Interviewer: The target is a Peptidase S24/S26A/S26B/S26C domain-containing protein from the PVC group: MKREDQALFTAVLRETLARGQAVAFRVRGPSMLPWLREGQKVMVAPLAGRQLRRGDIALFWRNEQEPVLHRVVQPPTADGVVACRGDAEWGPPELVPLAAVAGVVALPLWRRRLFLLIHPARRWVNRLILQWRQRHG

The starting minibinder is: MNYFKDYLKEFKKASPSEKFKLLAFFKYFQKKYGKLGLSPEEFAKKFLKTFKRLLKILKKYFVPD

The two are predicted to dock like this:
Amino acid sequence: MKREDQALFTAVLRETLARGQAVAFRVRGPSMLPWLREGQKVMVAPLAGRQLRRGDIALFWRNEQEPVLHRVVQPPTADGVVACRGDAEWGPPELVPLAAVAGVVALPLWRRRLFLLIHPARRWVNRLILQWRQRHG
Amino acid sequence: MNYFKDYLKEFKKASPSEKFKLLAFFKYFQKKYGKLGLSPEEFAKKFLKTFKRLLKILKKYFVPD
Repeated sequence: MKREDQALFTAVLRETLARGQAVAFRVRGPSMLPWLREGQKVMVAPLAGRQLRRGDIALFWRNEQEPVLHRVVQPPTADGVVACRGDAEWGPPELVPLAAVAGVVALPLWRRRLFLLIHPARRWVNRLILQWRQRHG
Repeated sequence: MNYFKDYLKEFKKASPSEKFKLLAFFKYFQKKYGKLGLSPEEFAKKFLKTFKRLLKILKKYFVPD
């Protein structure tokens, strides 16, 4: 996406959520595979005082400019920091200020629960892959 | 002010949720370009170009109600 088009997308998204309006848009990029596919419609609702929970998918502003749609892997600390990571990403989570979180993807409760069920296994698989890469690469 | 005609047409026919997106665009445009000292011709040209890009983005990346 061109830089100006990214700025327009971000401005529309930011202002709509700031007005308390939920917004629907198509997912871009592979970072949330397999749970969200590129081009998949998602509905993001403003946070509006709701508590972020482990397993929610948060929309947050990276560097105050880039909208990022990642999974909450650790809920906010008392210091207002939340840990987020793309479902397809294999590294440590990104630490995000709660003030940078604009909204949460509206998901049925069963999808959040399913993620929480299989997340430990995914982390275990990730550790095995990282151990393999360290030994061979 | 011909450069507003297409914007106003879209705003008039838009649903309430789509109106929010058009207002967001106008706010963004005014904040970014409104104080740059552009000539009226430069401002109008930039508005039309940017509005065309917005319509493309709304079709490609946003989902209507």

Designer: Every structure and binding change here is a model's prediction, not a measurement.

Interviewer: What happens with F4M and I57V together?

Designer: Predicted affinity increases greatly, and this design becomes the incumbent, the base for further changes. Binder position 4, in helix 1, has no steady target contact either way. In helix 3, the smaller Val57 meets target Asp5, Leu8 and Phe9, just as isoleucine does. The contacts don't explain the gain, and neither change can be credited alone.

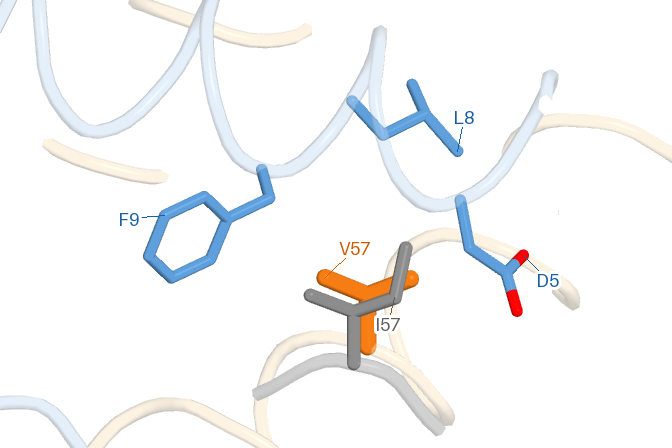
I57V beside target Asp5, Leu8 and Phe9, with the old side chain gray, the new one orange and target residues blue. Dashes in these pictures mark polar contacts in a single prediction; a bond that most other predictions lack is treated as absent in the text.

Interviewer: And L54M with F62I?

Designer: The pair is predicted to be strongly deleterious. Binder Leu54 in helix 3 only grazes target Leu8 and Val12, while Phe62, in the following loop, rests against target Phe9, Val12, Val23 and Phe25. Isoleucine may cover that hydrophobic patch poorly, but no reliable complex emerges, and either change could be responsible.

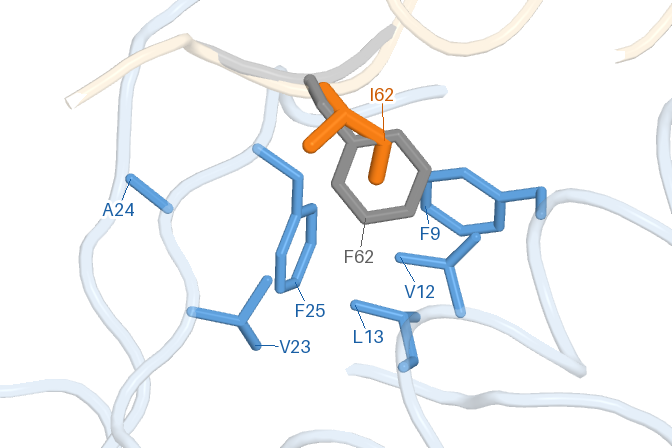
F62I with target Phe9, Val12, Val23 and Phe25.

Interviewer: What about V63L?

Designer: Predicted affinity decreases. This loop position keeps its backbone hydrogen bond to target Ala24 and its contact with Lys41, but trades packing against target Ala24 and Phe25 for Arg26. Although binder Leu58 gains contact with target Val12, compact valine seems to fit this strand better.

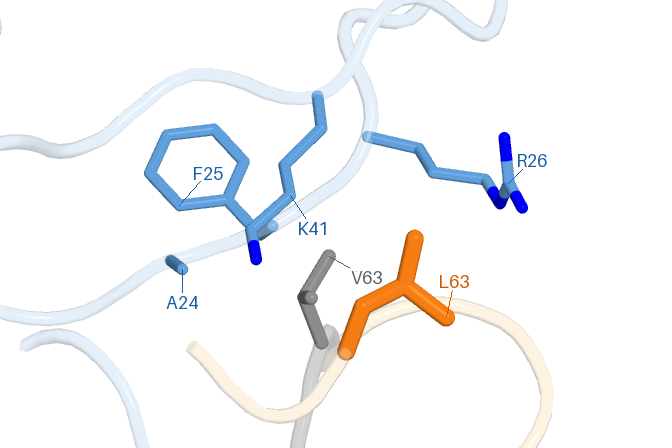
V63L with target Ala24, Phe25, Arg26 and Lys41.

Interviewer: How does the binder's F25A fare?

Designer: Predicted affinity decreases sharply. Binder Phe25 in helix 2 lies against target Leu8, and the alanine design cannot be placed with confidence. Removing the ring probably leaves a gap in the hydrophobic packing.

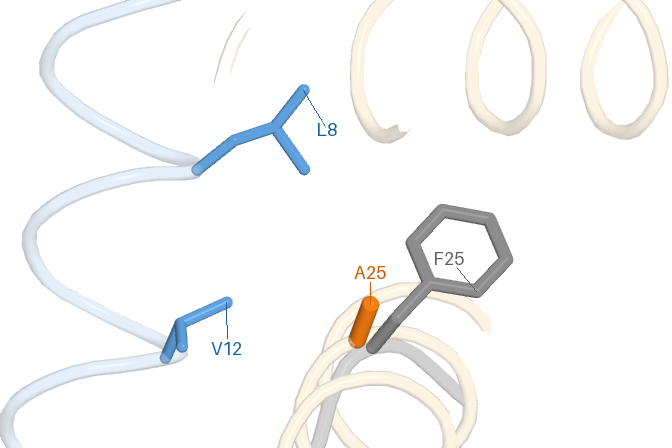
F25A with target Leu8 and Val12.

Interviewer: What does K21L do?

Designer: It is predicted to be neutral, so the incumbent keeps Lys21. Lysine in helix 2 touches target Val12, and leucine adds target Thr16. Elsewhere, new salt bridges come with a like-charge pairing and lost packing on target Ala7 and Arg19, so the effects may cancel.

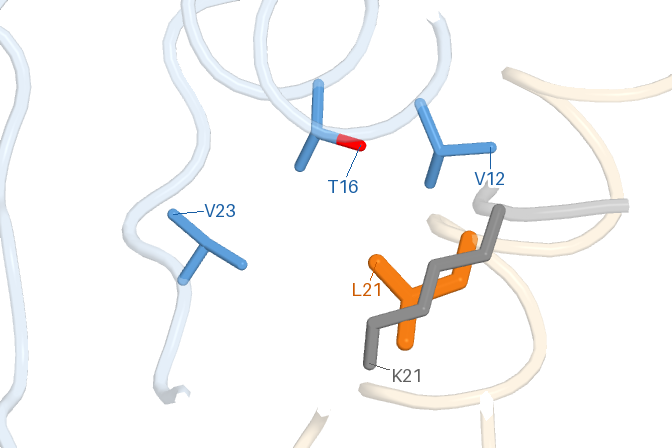
K21L with target Val12, Thr16 and Val23.

Interviewer: And A24N plus Y61I?

Designer: Together they are predicted to be highly deleterious. Binder Ala24 in helix 2 sits against target Glu15. Tyr61 in helix 3 contacts target Met1, Phe9 and Arg28, and its backbone hydrogen bonds to that of Arg26. Crowding at 24 or losing the ring could matter, but there is no trustworthy new structure to consult.

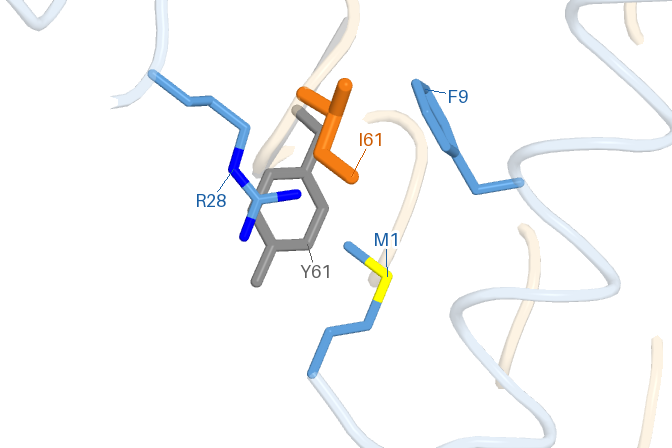
Y61I with target Met1, Phe9 and Arg28.

Interviewer: What comes of F20Q with L54Y?

Designer: A large decrease in predicted affinity. Binder position 20 in helix 2 keeps target Gln21 but loses Arg19, while Tyr54 presses on target Val12, which leucine only brushes. Binder Arg53 also gains contacts. Burying a bulky, polar tyrosine may be costly, though its effect can't be separated from glutamine's.

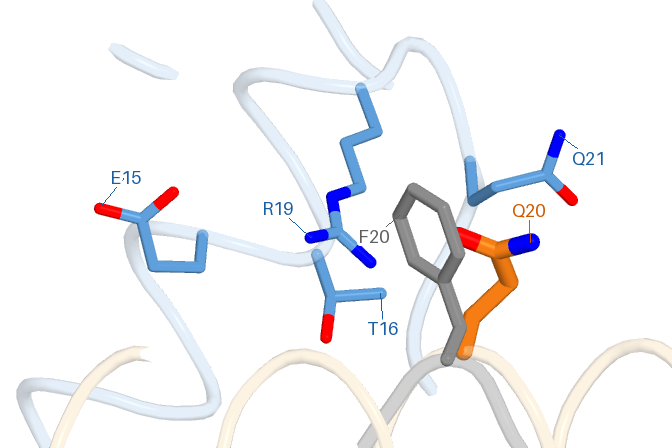
F20Q with target Glu15, Thr16, Arg19 and Gln21.

Interviewer: How about R53I and Y61L?

Designer: This design is predicted to be severely deleterious. Binder Arg53 in helix 3, though near positively charged target Lys2, touches target Glu4 and forms a salt bridge with Asp5. Isoleucine cannot pair with an acid, and Leu61 lacks tyrosine's broad ring. Either loss might explain why the binding arrangement becomes uncertain.

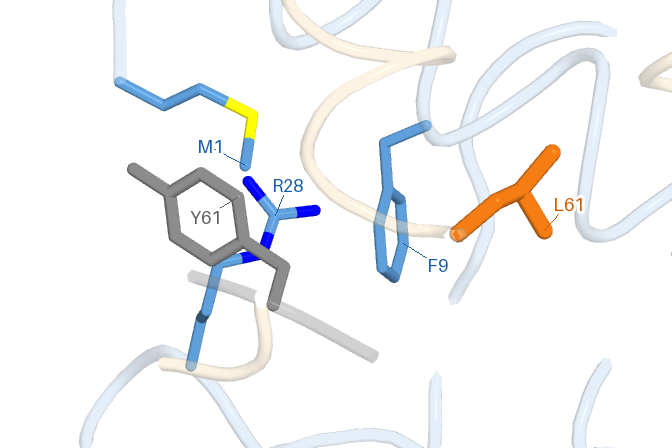
Y61L, laid onto the earlier design's pose, with target Met1, Phe9 and Arg28.

Interviewer: What happens with V63F?

Designer: Predicted affinity decreases steeply. Phenylalanine retains valine's backbone hydrogen bond and its contacts with target Ala24, Phe25 and Lys41, and even adds Arg26. The contacts don't account for the drop, though both larger residues at 63 fare worse, suggesting limited room.

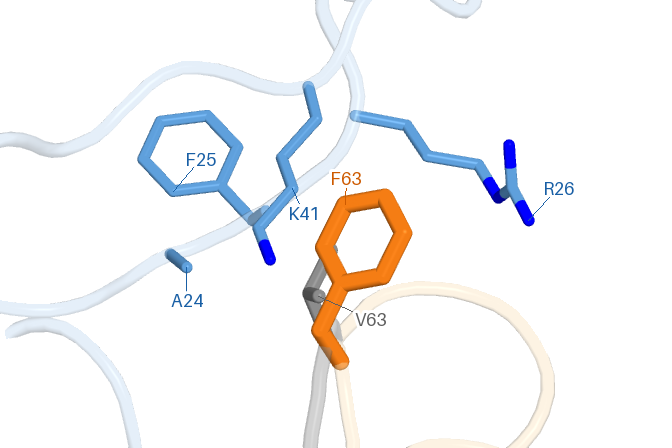
V63F with target Ala24, Phe25, Arg26 and Lys41.

Interviewer: And F62L?

Designer: It is predicted to be deleterious. Leucine still reaches target Phe9 and Val12, but not Val23 or Phe25 on the strand, and binder Val63 loses its backbone bond to target Ala24. New hydrogen bonds from binder Pro64 and Asp65 to target Lys41 apparently don't compensate.

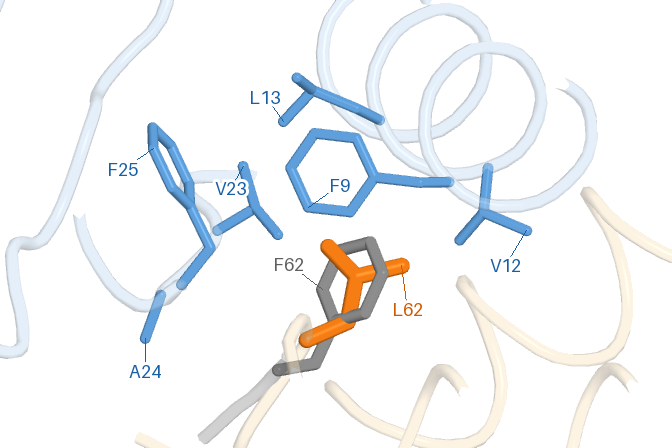
F62L with target Phe9, Val12, Val23 and Phe25.

Interviewer: What about F62V?

Designer: Here predicted affinity decreases greatly, and no dependable complex results. Valine is shorter than leucine, which fits the idea that position 62 needs phenylalanine's reach to span the target's helix and strand.

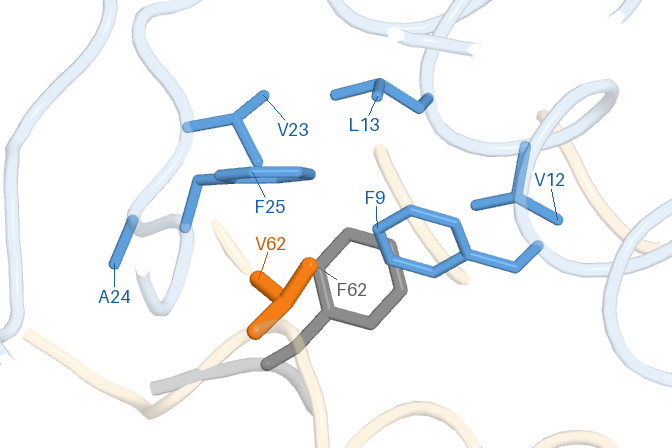
F62V with target Phe9, Val12, Val23 and Phe25.

Interviewer: How do F25N and L54S do together?

Designer: They are predicted to be very deleterious. Both swap a hydrophobic side chain near target Leu8 for a smaller polar one, and the binder's placement becomes unclear. They may undermine the interface or the packing between the binder's own helices.

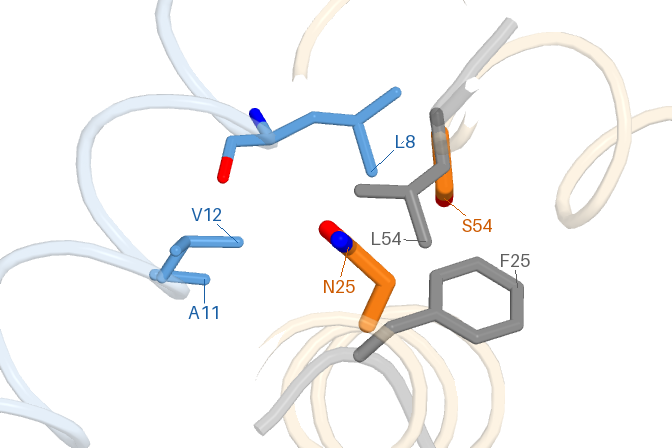
F25N and L54S with target Leu8, Ala11 and Val12.

Interviewer: And A24R with L58S?

Designer: Predicted affinity decreases by a wide margin. Arginine might seem a partner for target Glu15, but it may not fit where Ala24 sits. Binder Leu58 in helix 3 only skims target Val12, yet could support the fold. Without a reliable structure, both explanations are guesses.

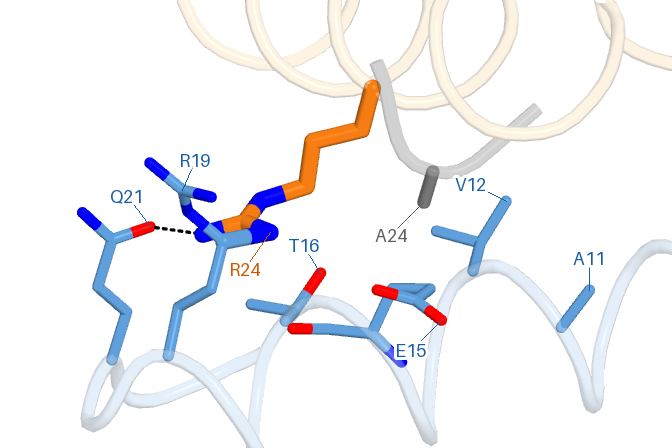
A24R with target Ala11, Val12, Glu15 and Arg19.

Interviewer: What does F25Y do?

Designer: The change is predicted to be strongly deleterious. The ring still meets target Leu8, while binder Tyr28 loses target Ala7 and binder Arg53 gains a salt bridge to target Glu4. The added hydroxyl plausibly sits badly in nonpolar surroundings, so both size and hydrophobicity seem to matter here.

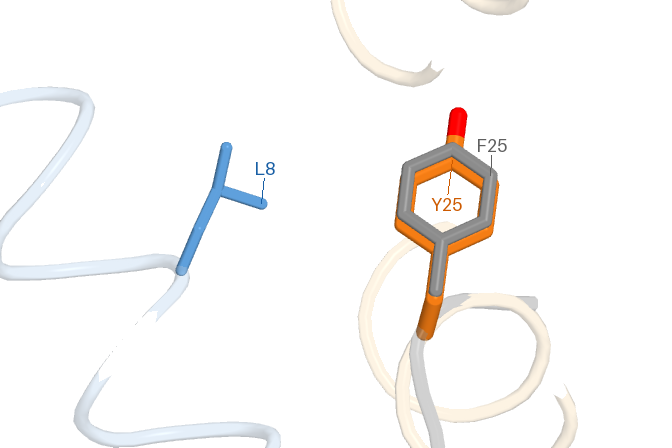
F25Y with target Leu8.

Interviewer: How about F20L?

Designer: It is predicted to be beneficial, and joins F4M and I57V in the incumbent. Leucine keeps target Gln21 and gives up Arg19. Gln20 shows the same pattern, so contacts alone don't explain the gain. A smaller side chain that stays hydrophobic may suit this spot.

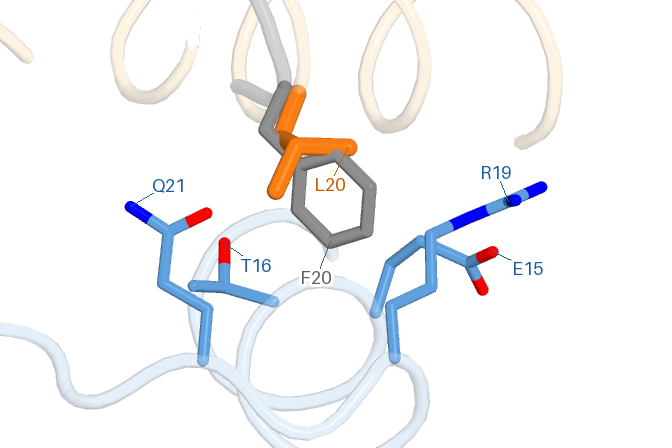
F20L with target Glu15, Thr16, Arg19 and Gln21.

Interviewer: And Y28L?

Designer: Against the new incumbent, predicted affinity decreases sharply. Binder Tyr28 in helix 2 covers target Ala7, Leu8 and Ala11, whereas leucine reaches only Ala11, and binder Thr50 also loses target Leu8. A flat ring probably suits the shallow surface those alanines form.

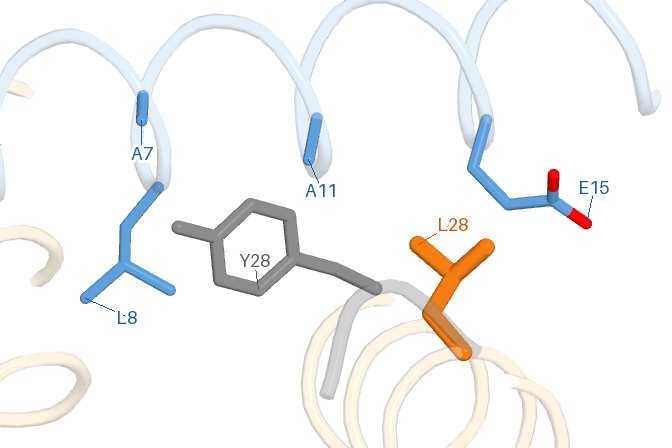
Y28L with target Ala7, Leu8, Ala11 and Glu15.

Interviewer: Which design is best overall?

Designer: The one carrying F4M, F20L and I57V, with a confidently modelled interface and predicted binding far better than at the start: MNYMKDYLKEFKKASPSEKLKLLAFFKYFQKKYGKLGLSPEEFAKKFLKTFKRLLKVLKKYFVPD

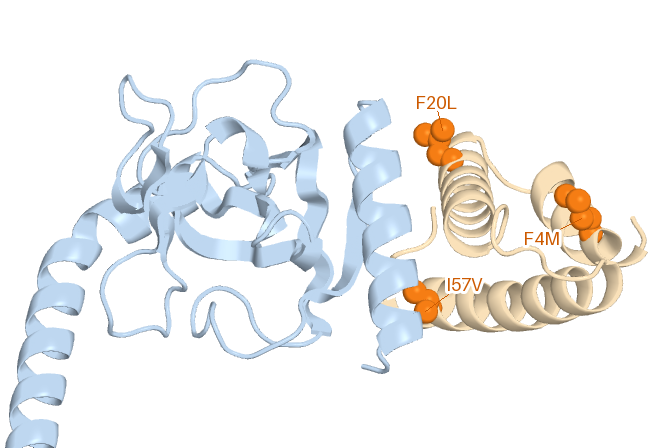
The whole final complex, target pale blue and binder pale orange, with side chains that differ from the start as orange spheres.

Interviewer: So what does this target want from a binder?

Designer: The predictions favor aromatic rings along its helix: binder Phe25 against target Leu8, binder Tyr28 over target Ala7, Leu8 and Ala11, and binder Phe62 linking target Phe9 and Val12 to the strand. They also favor a compact valine at binder position 63, backbone-bonded to target Ala24, and leucine over phenylalanine at 20.

Binder Ala24, Arg53, Leu54, Val57, Leu58 and Tyr61 look worth keeping, though that evidence comes only from paired changes. The predictions argue against shrinking the binder's rings at 25, 28 and 62, adding polarity at 25, or adding bulk at 63.